How does a protein grip a surface that is part oil and part charge? This site mixes exposed leucines and phenylalanines with acids and lysines, so a binder must cover the greasy groups without leaving polar ones buried and unpaired. Our target is an antibiotic biosynthesis monooxygenase from Caballeronia glebae, and our binder is a nanobody, numbered sequentially along its chain. Every verdict on binding comes from a prediction, and the structures too are computed rather than measured.

Here is the target: MFVVAVEFVVKSEHAEAFERAVIENAEDSLRQERDCLVFDVCRSITGTQFFLYEVYEDADAFEHHLTLPHFLTFSEGSKDWVCSKKVNTFALVGDLRSPKESTSEG

Here is the starting nanobody, our first baseline: QVQLVETGGGLVQAGGSLRLSCAASGNIENFNLVGWFRQAPGKQRELVAAILSKDRTRYADSVKGRFTISRDNTKGSVYLQMNSLKPEDTAVYYCAAFDVFGGDGQYFYWGRGTQVTVSS

Predicted starting complex, target first:
Amino acid sequence: MFVVAVEFVVKSEHAEAFERAVIENAEDSLRQERDCLVFDVCRSITGTQFFLYEVYEDADAFEHHLTLPHFLTFSEGSKDWVCSKKVNTFALVGDLRSPKESTSEG
Amino acid sequence: QVQLVETGGGLVQAGGSLRLSCAASGNIENFNLVGWFRQAPGKQRELVAAILSKDRTRYADSVKGRFTISRDNTKGSVYLQMNSLKPEDTAVYYCAAFDVFGGDGQYFYWGRGTQVTVSS
């Protein structure tokens, strides 16, 4: 699985609008893209930093995501609200959530 | 830090052909996406055709079989051959590039666009 980690720092006056926009993109991605498996959105306690944890089936699925209207709308609509954006990608080499299948939980 | 310039737009009759060219001012060879989007009046900008990593191609359903994307990495150019044009292909066509790890490539680079008008 292919992991995309995104950090945004946003202008404080746009932080609420950014939160709504990024959640909408996350929801659309999960609903419309079979191979978008995880899209978690986190906001810092100070309210101006966001962290996205995205998981795709593979890198091809991520590149497919880049072609879709909901991503384009979010990316172009929010870019003037953003002070900085940093993207890192990873291979998922350990899925520690699997221990639940080996425990009495289930 | 990358500039994209489109050429080849114009007026053409339905059933005709056009070839769009996009020249890049920088190296876009390893970008995650290079390609073409279009925007008709009153509509959102939409994908037309893209070259993705490993030279995979993607086309909008409405242009499959009629349009062909290609590139020449030695010239830093991207091309869109448009055949069997229809009035509904009328739009401004934008060259686009996206590189997840580039300084400015975290957002799309866009050309200024070239008008394609297909008369009935």
């Amino acid at each position: 699985m292919f992991v995309v980690a995104v950090e945004f720092v946003v202008k404080s006056e746009h932080a609420e609008a950014f939160e709504r926009a990024v959640i909408e993109n996350a929801e659309d991605s999960l609903r419309q893209e079979r191979d978008c498996l995880v899209f978690d959105v986190c906001r810092s306690i100070t309210g101006t930093q966001f962290f996205l944890y995205e998981v795709y089936e593979d890198a091809d699925a991520f590149e497919h995501h880049l072609t879709l209207p909901h991503f384009l709308t979010f990316s172009e609509g929010s870019k003037d609200w953003v002070c900085s954006k940093k993207v890192n990608t990873f291979a998922l080499v350990g899925d520690l959530r699997s221990p639940k299948e080996s425990t009495s939980e289930g | 830090q990358v500039q994209l310039v489109e050429t080849g737009g114009g007026l053409v009759q339905a059933g005709g052909s056009l070839r769009l060219s996009c020249a890049a001012s920088g190296n876009i060879e390893n970008f995650n996406l290079v390609g073409w989007f279009r925007q008709a009046p009153g509509k959102q900008r939409e994908l037309v055709a893209a070259i993705l990593s490993k030279d995979r191609t993607r086309y909008a359903d409405s242009v499959k079989g009629r349009f062909t994307i290609s590139r020449d990495n030695t010239k830093g150019s991207v091309y869109l051959q448009m055949n069997s044009l229809k009035p509904e292909d009328t739009a401004v066509y934008y060259c686009a590039a996206f590189d997840v790890f580039g300084g400015d490539g975290q957002y799309f680079y866009w050309g200024r666009g070239t008008q394609v008008t297909v008369s009935s």

At the outset, the binder's CDR2 faces target Asp60, Glu63 and His64. Its CDR3 reaches from helical Leu66 and Leu72 to the strand carrying Lys85, Val87 and Thr89.

We begin with p.Leu52Phe + p.Phe108Tyr, and predicted binding improves. In CDR2, Phe52 rests on target Glu63 as leucine did, although binder Asn32 and Ser53 lose hydrogen bonds there. In CDR3, Tyr108 gives up target Phe71, keeps Leu72 and hydrogen-bonds to the Leu66 backbone. That bond may help, but the mutations arrive together. Both enter the baseline.

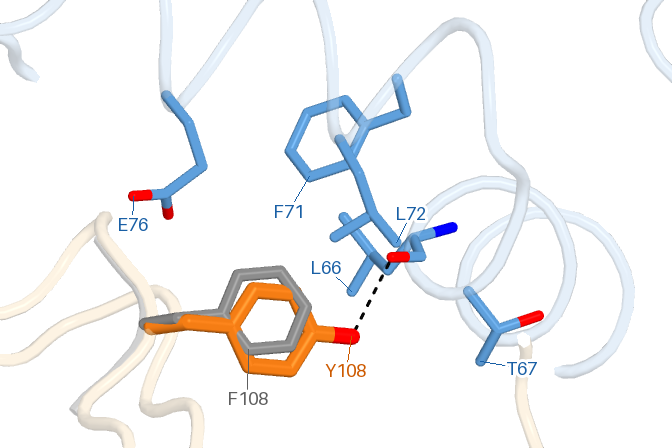
Here is p.Phe108Tyr near target Leu66, Phe71 and Leu72, with the old side chain gray, the new one orange and target residues blue. In every panel, a dashed line is a polar contact in that particular model; the text counts only contacts that most of the models share.

Against this baseline, p.Phe101Tyr + p.Tyr107Pro lowers predicted affinity. Both sit in CDR3. Tyr101 extends its reach from target Thr89 to Phe62 and Val87, but proline cannot replace the ring that lay on target Ser75, Lys79 and Lys85. Binder Tyr108 also loses its backbone bond, so proline may be disturbing the loop.

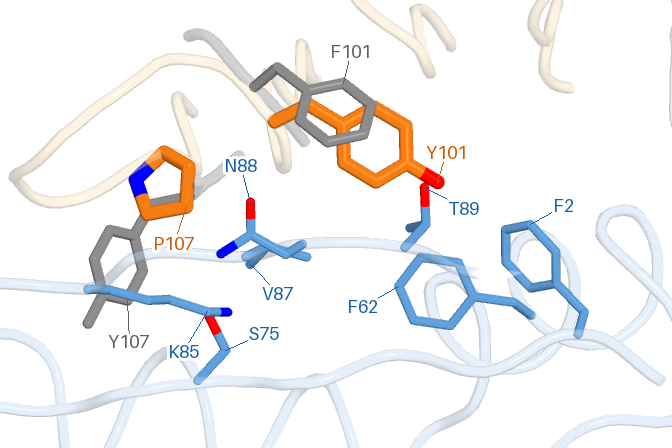
We see p.Phe101Tyr + p.Tyr107Pro with target Phe62, Ser75, Lys85, Val87 and Thr89.

Given p.Phe98Met + p.Tyr108Arg, the binder is expected to bind much worse. No reliable pose emerges, so we cannot read new contacts. The old CDR3 rings covered target Leu66 and Leu72, and flexible chains, one of them charged, plausibly fit that oily patch poorly.

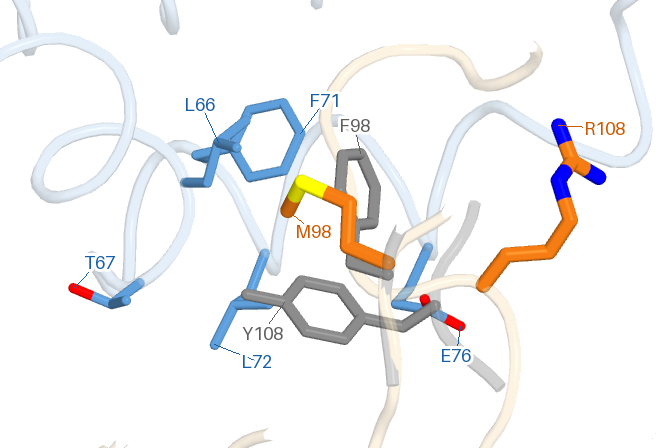
Laid onto the baseline pose, p.Phe98Met + p.Tyr108Arg appears beside target Leu66, Phe71 and Leu72.

Carrying p.Phe98Tyr + p.Gln106Trp, the binder is impaired in modelled binding. Tyr98 keeps target Leu66 and adds Phe71. In CDR3, Trp106 touches target Lys85 and Val87 as glutamine did, but the backbone hydrogen bond to Lys85 disappears. Extra bulk seems not to repay that loss.

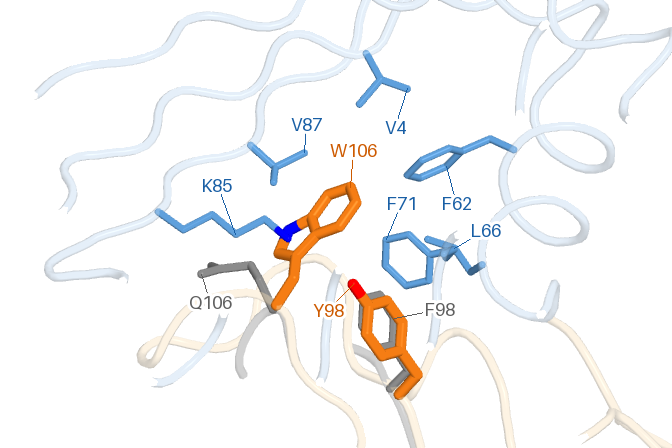
This view shows p.Phe98Tyr + p.Gln106Trp with target Leu66, Phe71, Lys85 and Val87.

As a result of p.Leu33Tyr + p.Arg58Lys, predicted affinity falls sharply. In CDR1, Leu33 only grazed target Thr67, while tyrosine leans on Leu66 and Thr67. In CDR2, Lys58 still hydrogen-bonds to target His64 but no longer packs against it, perhaps for want of arginine's flat guanidinium. These small changes hardly explain so large a drop.

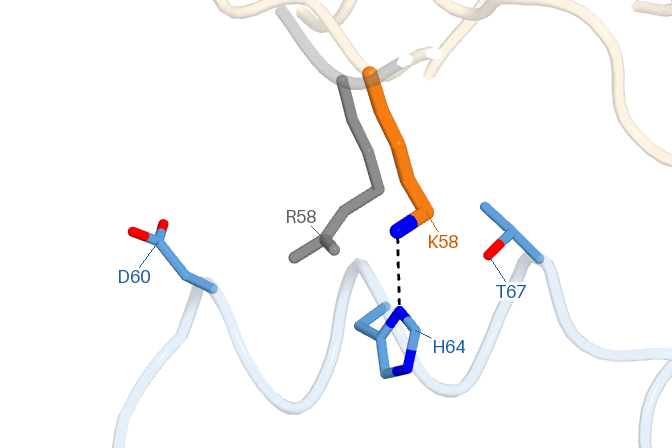
Target Asp60, His64 and Thr67 are drawn around p.Arg58Lys.

With p.Leu33Ser + p.Phe98Met, modelled binding suffers badly, and no pose is trustworthy. Serine shrinks a residue that scarcely reached target Thr67, while methionine replaces the ring on target Leu66. Suspicion falls on Met98, which this round shares with round three.

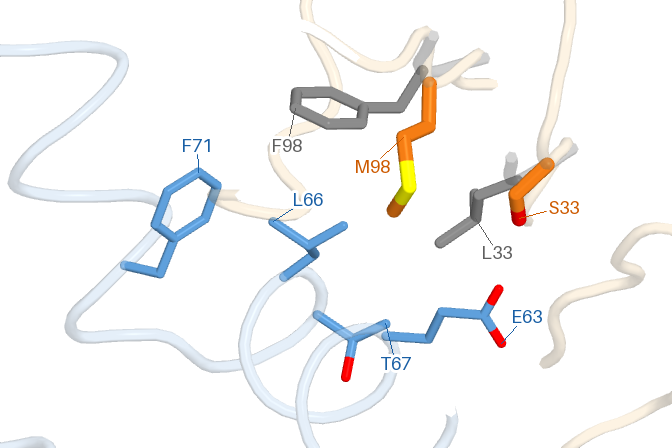
Overlaid on the baseline pose, p.Leu33Ser + p.Phe98Met is shown with target Leu66, Thr67 and Phe71.

Relative to the baseline, p.Arg58Met + p.Tyr108Pro reduces expected affinity. Met58 touches target His64 without arginine's hydrogen bond. Pro108 loses the bond to target Leu66 and merely brushes Leu72 and Ser75. The binder shifts, and a new salt bridge from its Arg45 to target Glu76 apparently cannot compensate.

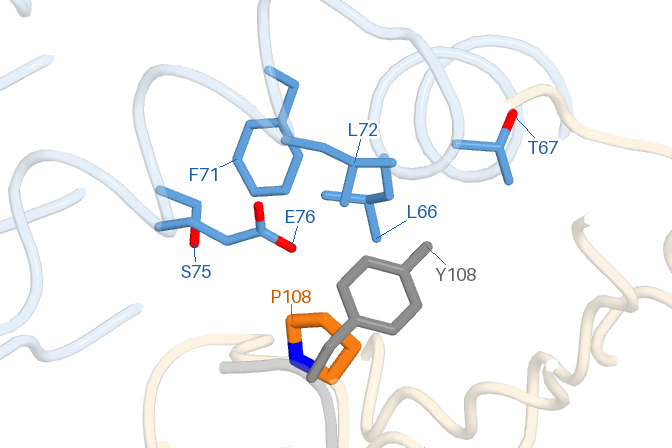
Here p.Tyr108Pro sits near target Leu66, Leu72 and Ser75.

If we introduce p.Phe52Val + p.Tyr108Phe, the binder is predicted to bind far worse. Val52 still meets target Glu63, with less surface to offer. Phe108 touches target Phe71 and Leu72 but has no hydroxyl for the Leu66 backbone. This undoes both features gained in round one, so it cannot tell us which matters more.

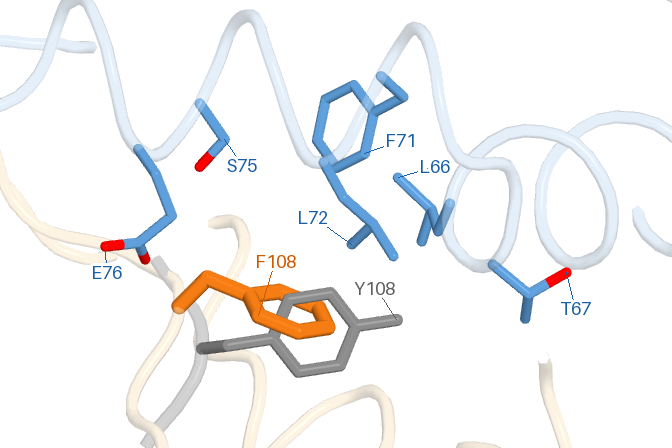
The close-up shows p.Tyr108Phe with target Leu66, Phe71 and Leu72.

With p.Phe52Glu + p.Phe98Met, the binder is severely impaired in predicted binding. Glu52 hydrogen-bonds to target His64 but brings negative charge up to Glu63, a likely repulsion. Met98 keeps target Leu66 and adds Phe62, yet the pose moves, and binder Arg56 loses its salt bridge to target Asp60.

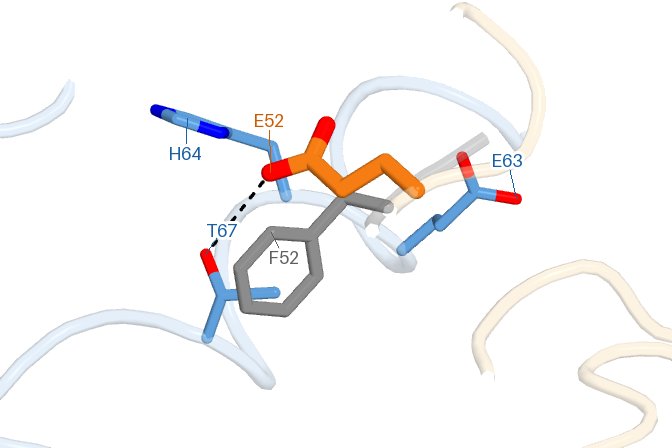
With the old binder laid onto the new pose, p.Phe52Glu appears beside target Glu63, His64 and Thr67.

Following p.Asn32Ser + p.Phe52Tyr, computed affinity decreases. Position 32, in CDR1, has no steady contact before or after, and Tyr52 stays on target Glu63. Farther off, CDR3 gains backbone hydrogen bonds to target Lys85 and Val87 while losing side-chain packing on both. The local contacts leave this outcome unexplained.

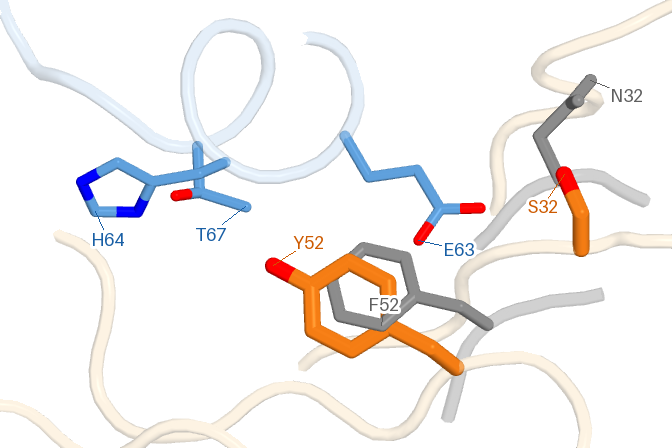
We see p.Asn32Ser + p.Phe52Tyr with target Glu63, His64 and Thr67.

For p.Phe101Tyr + p.Gln106Asp, predicted binding suffers greatly. Tyr101 keeps the contact with target Thr89, but Asp106 loses glutamine's hold on target Lys85 and Val87. A nearby lysine does not guarantee a salt bridge, and short, strongly hydrated aspartate may simply prefer water.

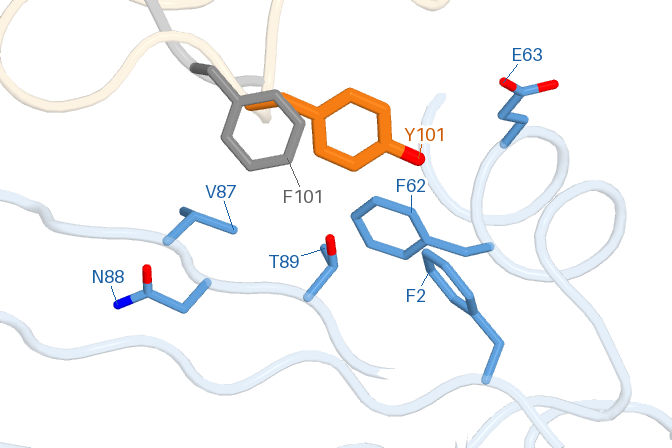
Target Phe62, Val87 and Thr89 are drawn around p.Phe101Tyr.

From the same baseline, p.Arg56Asn + p.Tyr107Pro lowers modelled affinity steeply. In CDR2, Arg56 formed salt bridges with target Asp60 and Glu63, whereas neutral asparagine only hydrogen-bonds to Asp60. Proline again abandons target Ser75, Lys79 and Lys85. The pose shifts, probably because separate anchors weaken together.

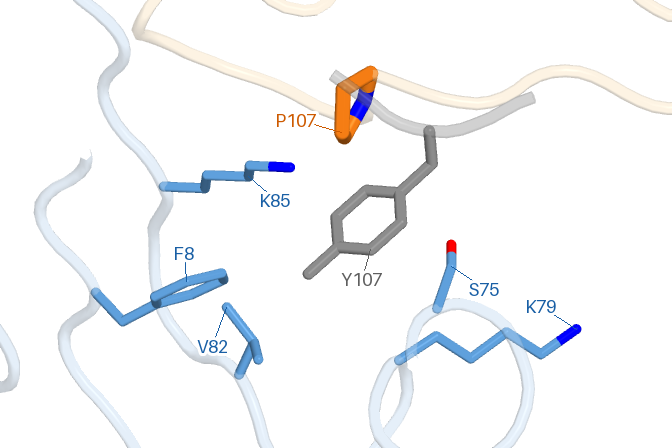
Here is p.Tyr107Pro near target Ser75, Lys79 and Lys85.

Give the binder p.Arg56Asn + p.Gln106Arg, and it is expected to bind much more weakly. Asn56 now hardly reaches target Asp60 and Glu63. Arg106 preserves the backbone bond to target Lys85 but places positive charge near Lys79. In effect, we seem to trade attraction for repulsion.

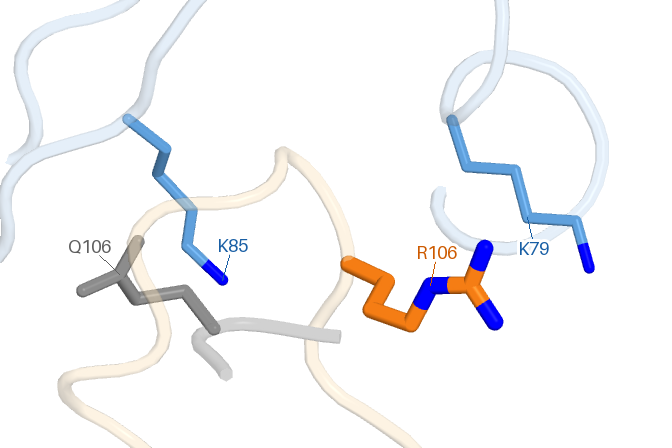
With the old binder overlaid on the new pose, p.Gln106Arg is shown beside target Lys79 and Lys85.

Bearing p.Arg58Ile + p.Tyr108Arg, the binder is heavily impaired in expected binding, with no dependable pose. Isoleucine cannot reproduce arginine's hydrogen bond to target His64, and Arg108 would put a charge where a ring covered target Leu72. Either could be responsible.

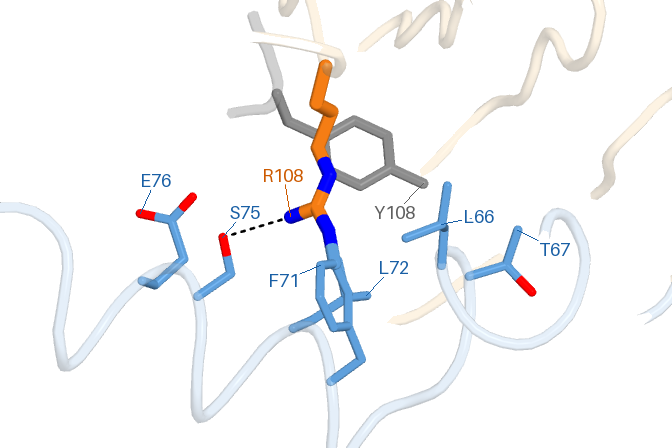
This view shows p.Tyr108Arg with target Leu66, Phe71 and Leu72.

With p.Phe101Val + p.Tyr107Arg, predicted affinity drops a long way. Small Val101 only skims target Thr89 and Phe62. Arg107 keeps none of tyrosine's contacts, perhaps repelled by target Lys79 and Lys85. The binder shifts, and its Tyr108 comes away from target Leu66 and Leu72.

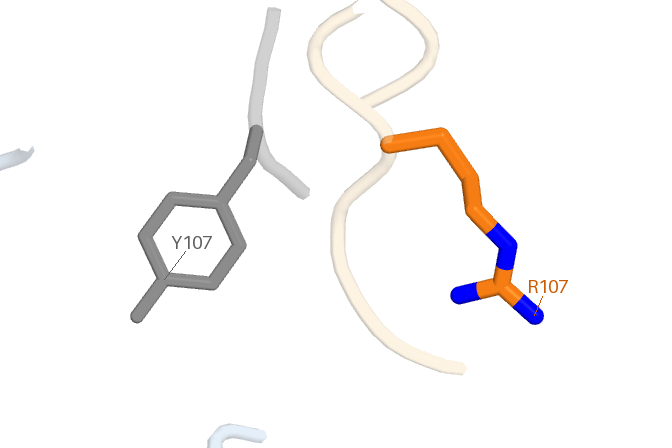
With the old binder laid onto the new pose, p.Tyr107Arg has no target residue near enough to draw.

As for p.Phe101Met + p.Tyr107Phe, modelled binding is essentially unaffected. Met101 leaves target Thr89 and just grazes Val87. Phe107 stays on target Lys79 and Lys85, exchanging Ser75 for Val82. This suggests that the ring at 107, lying on the lysines' hydrocarbon stems, matters more than its hydroxyl. The baseline stays.

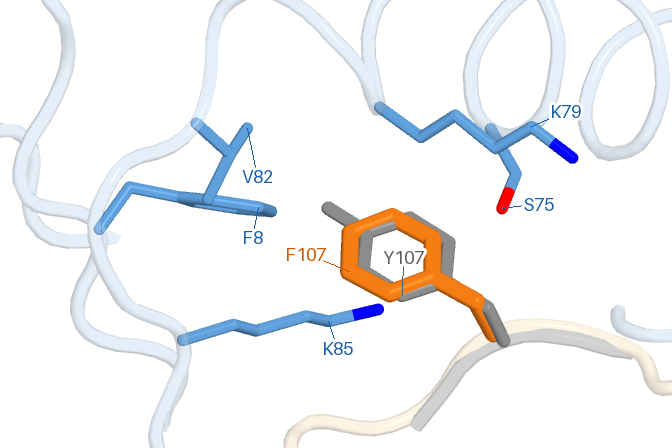
We see p.Tyr107Phe with target Ser75, Lys79, Val82 and Lys85.

Compared with the baseline, p.Asn32Thr + p.Phe101Tyr raises predicted affinity. Thr32 lightly touches target Leu66, where asparagine had no steady contact. Tyr101 keeps packing on target Thr89 and adds a hydrogen bond to it. Tyr101 made no such bond in rounds two and eleven, so its value may depend on the surrounding residues, including Thr32. Both mutations join the baseline.

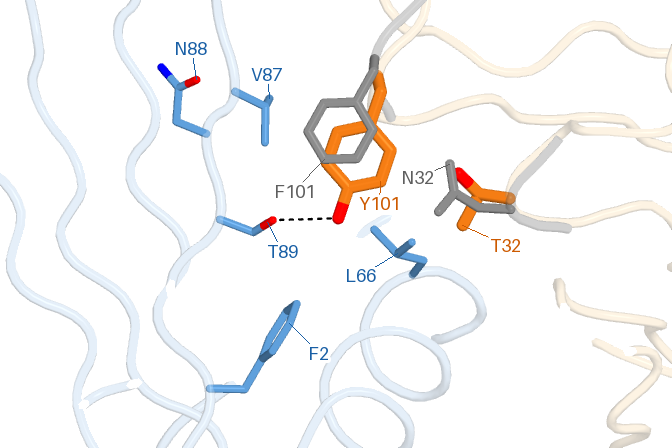
Here p.Asn32Thr + p.Phe101Tyr appears with target Leu66, Val87 and Thr89.

If this baseline receives p.Val100Leu + p.Gly103Arg, it is predicted to bind worse. In CDR3, Leu100 covers target Phe62 and Val87 as valine did, and position 103 still finds no steady partner. Binder Tyr101 loses its packing on target Thr89, and binder Arg56 its salt bridge to Asp60. Added bulk, or the loss of glycine's flexibility, may unsettle the loop.

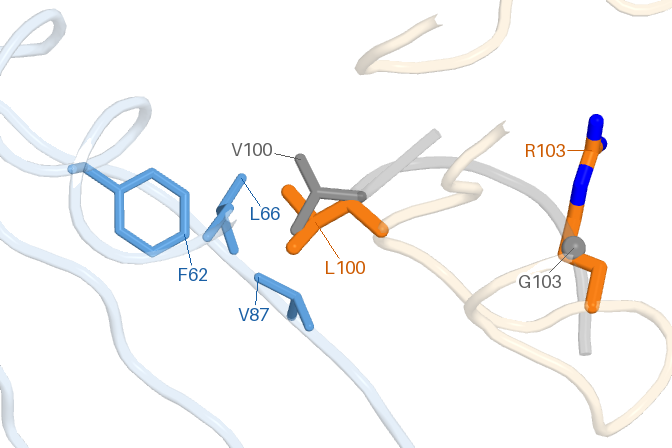
Target Phe62, Leu66 and Val87 are drawn with p.Val100Leu + p.Gly103Arg.

The best design overall comes from round seventeen and carries p.Asn32Thr + p.Leu52Phe + p.Phe101Tyr + p.Phe108Tyr. It is predicted to bind better than the start, with a confidently modelled interface.

Here is its sequence: QVQLVETGGGLVQAGGSLRLSCAASGNIENFTLVGWFRQAPGKQRELVAAIFSKDRTRYADSVKGRFTISRDNTKGSVYLQMNSLKPEDTAVYYCAAFDVYGGDGQYYYWGRGTQVTVSS

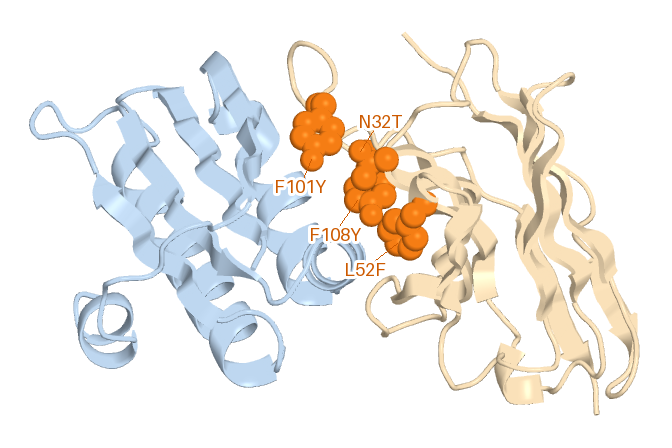
The whole complex shows the target pale blue, the binder pale orange and the side chains that differ from the start as orange spheres.

So what does this target want? Remembering that every mutation came with a partner, the predictions favor a hydrophobic core. Binder Phe98 and Tyr108 cover target Leu66 and Leu72, and Val100 sits on Phe62 and Val87. Framework Phe37, Leu47 and Trp110, never varied, add cover over target Thr67 and Leu72. Tyrosines at binder 108 and 101 pair packing with hydrogen bonds to the target's Leu66 backbone and Thr89, the latter in the company of binder Thr32.

Around that core, they favor binder Arg56 against target Asp60 and Glu63, Arg58 against His64, and Phe52 over Glu63. They also favor keeping binder Gln106, with an aromatic ring at 107 along target Lys79. On the binder, they argue against negative charge at 52, positive charge at 106 through 108, aspartate at 106, proline at 107 or 108, and methionine in place of the ring at 98.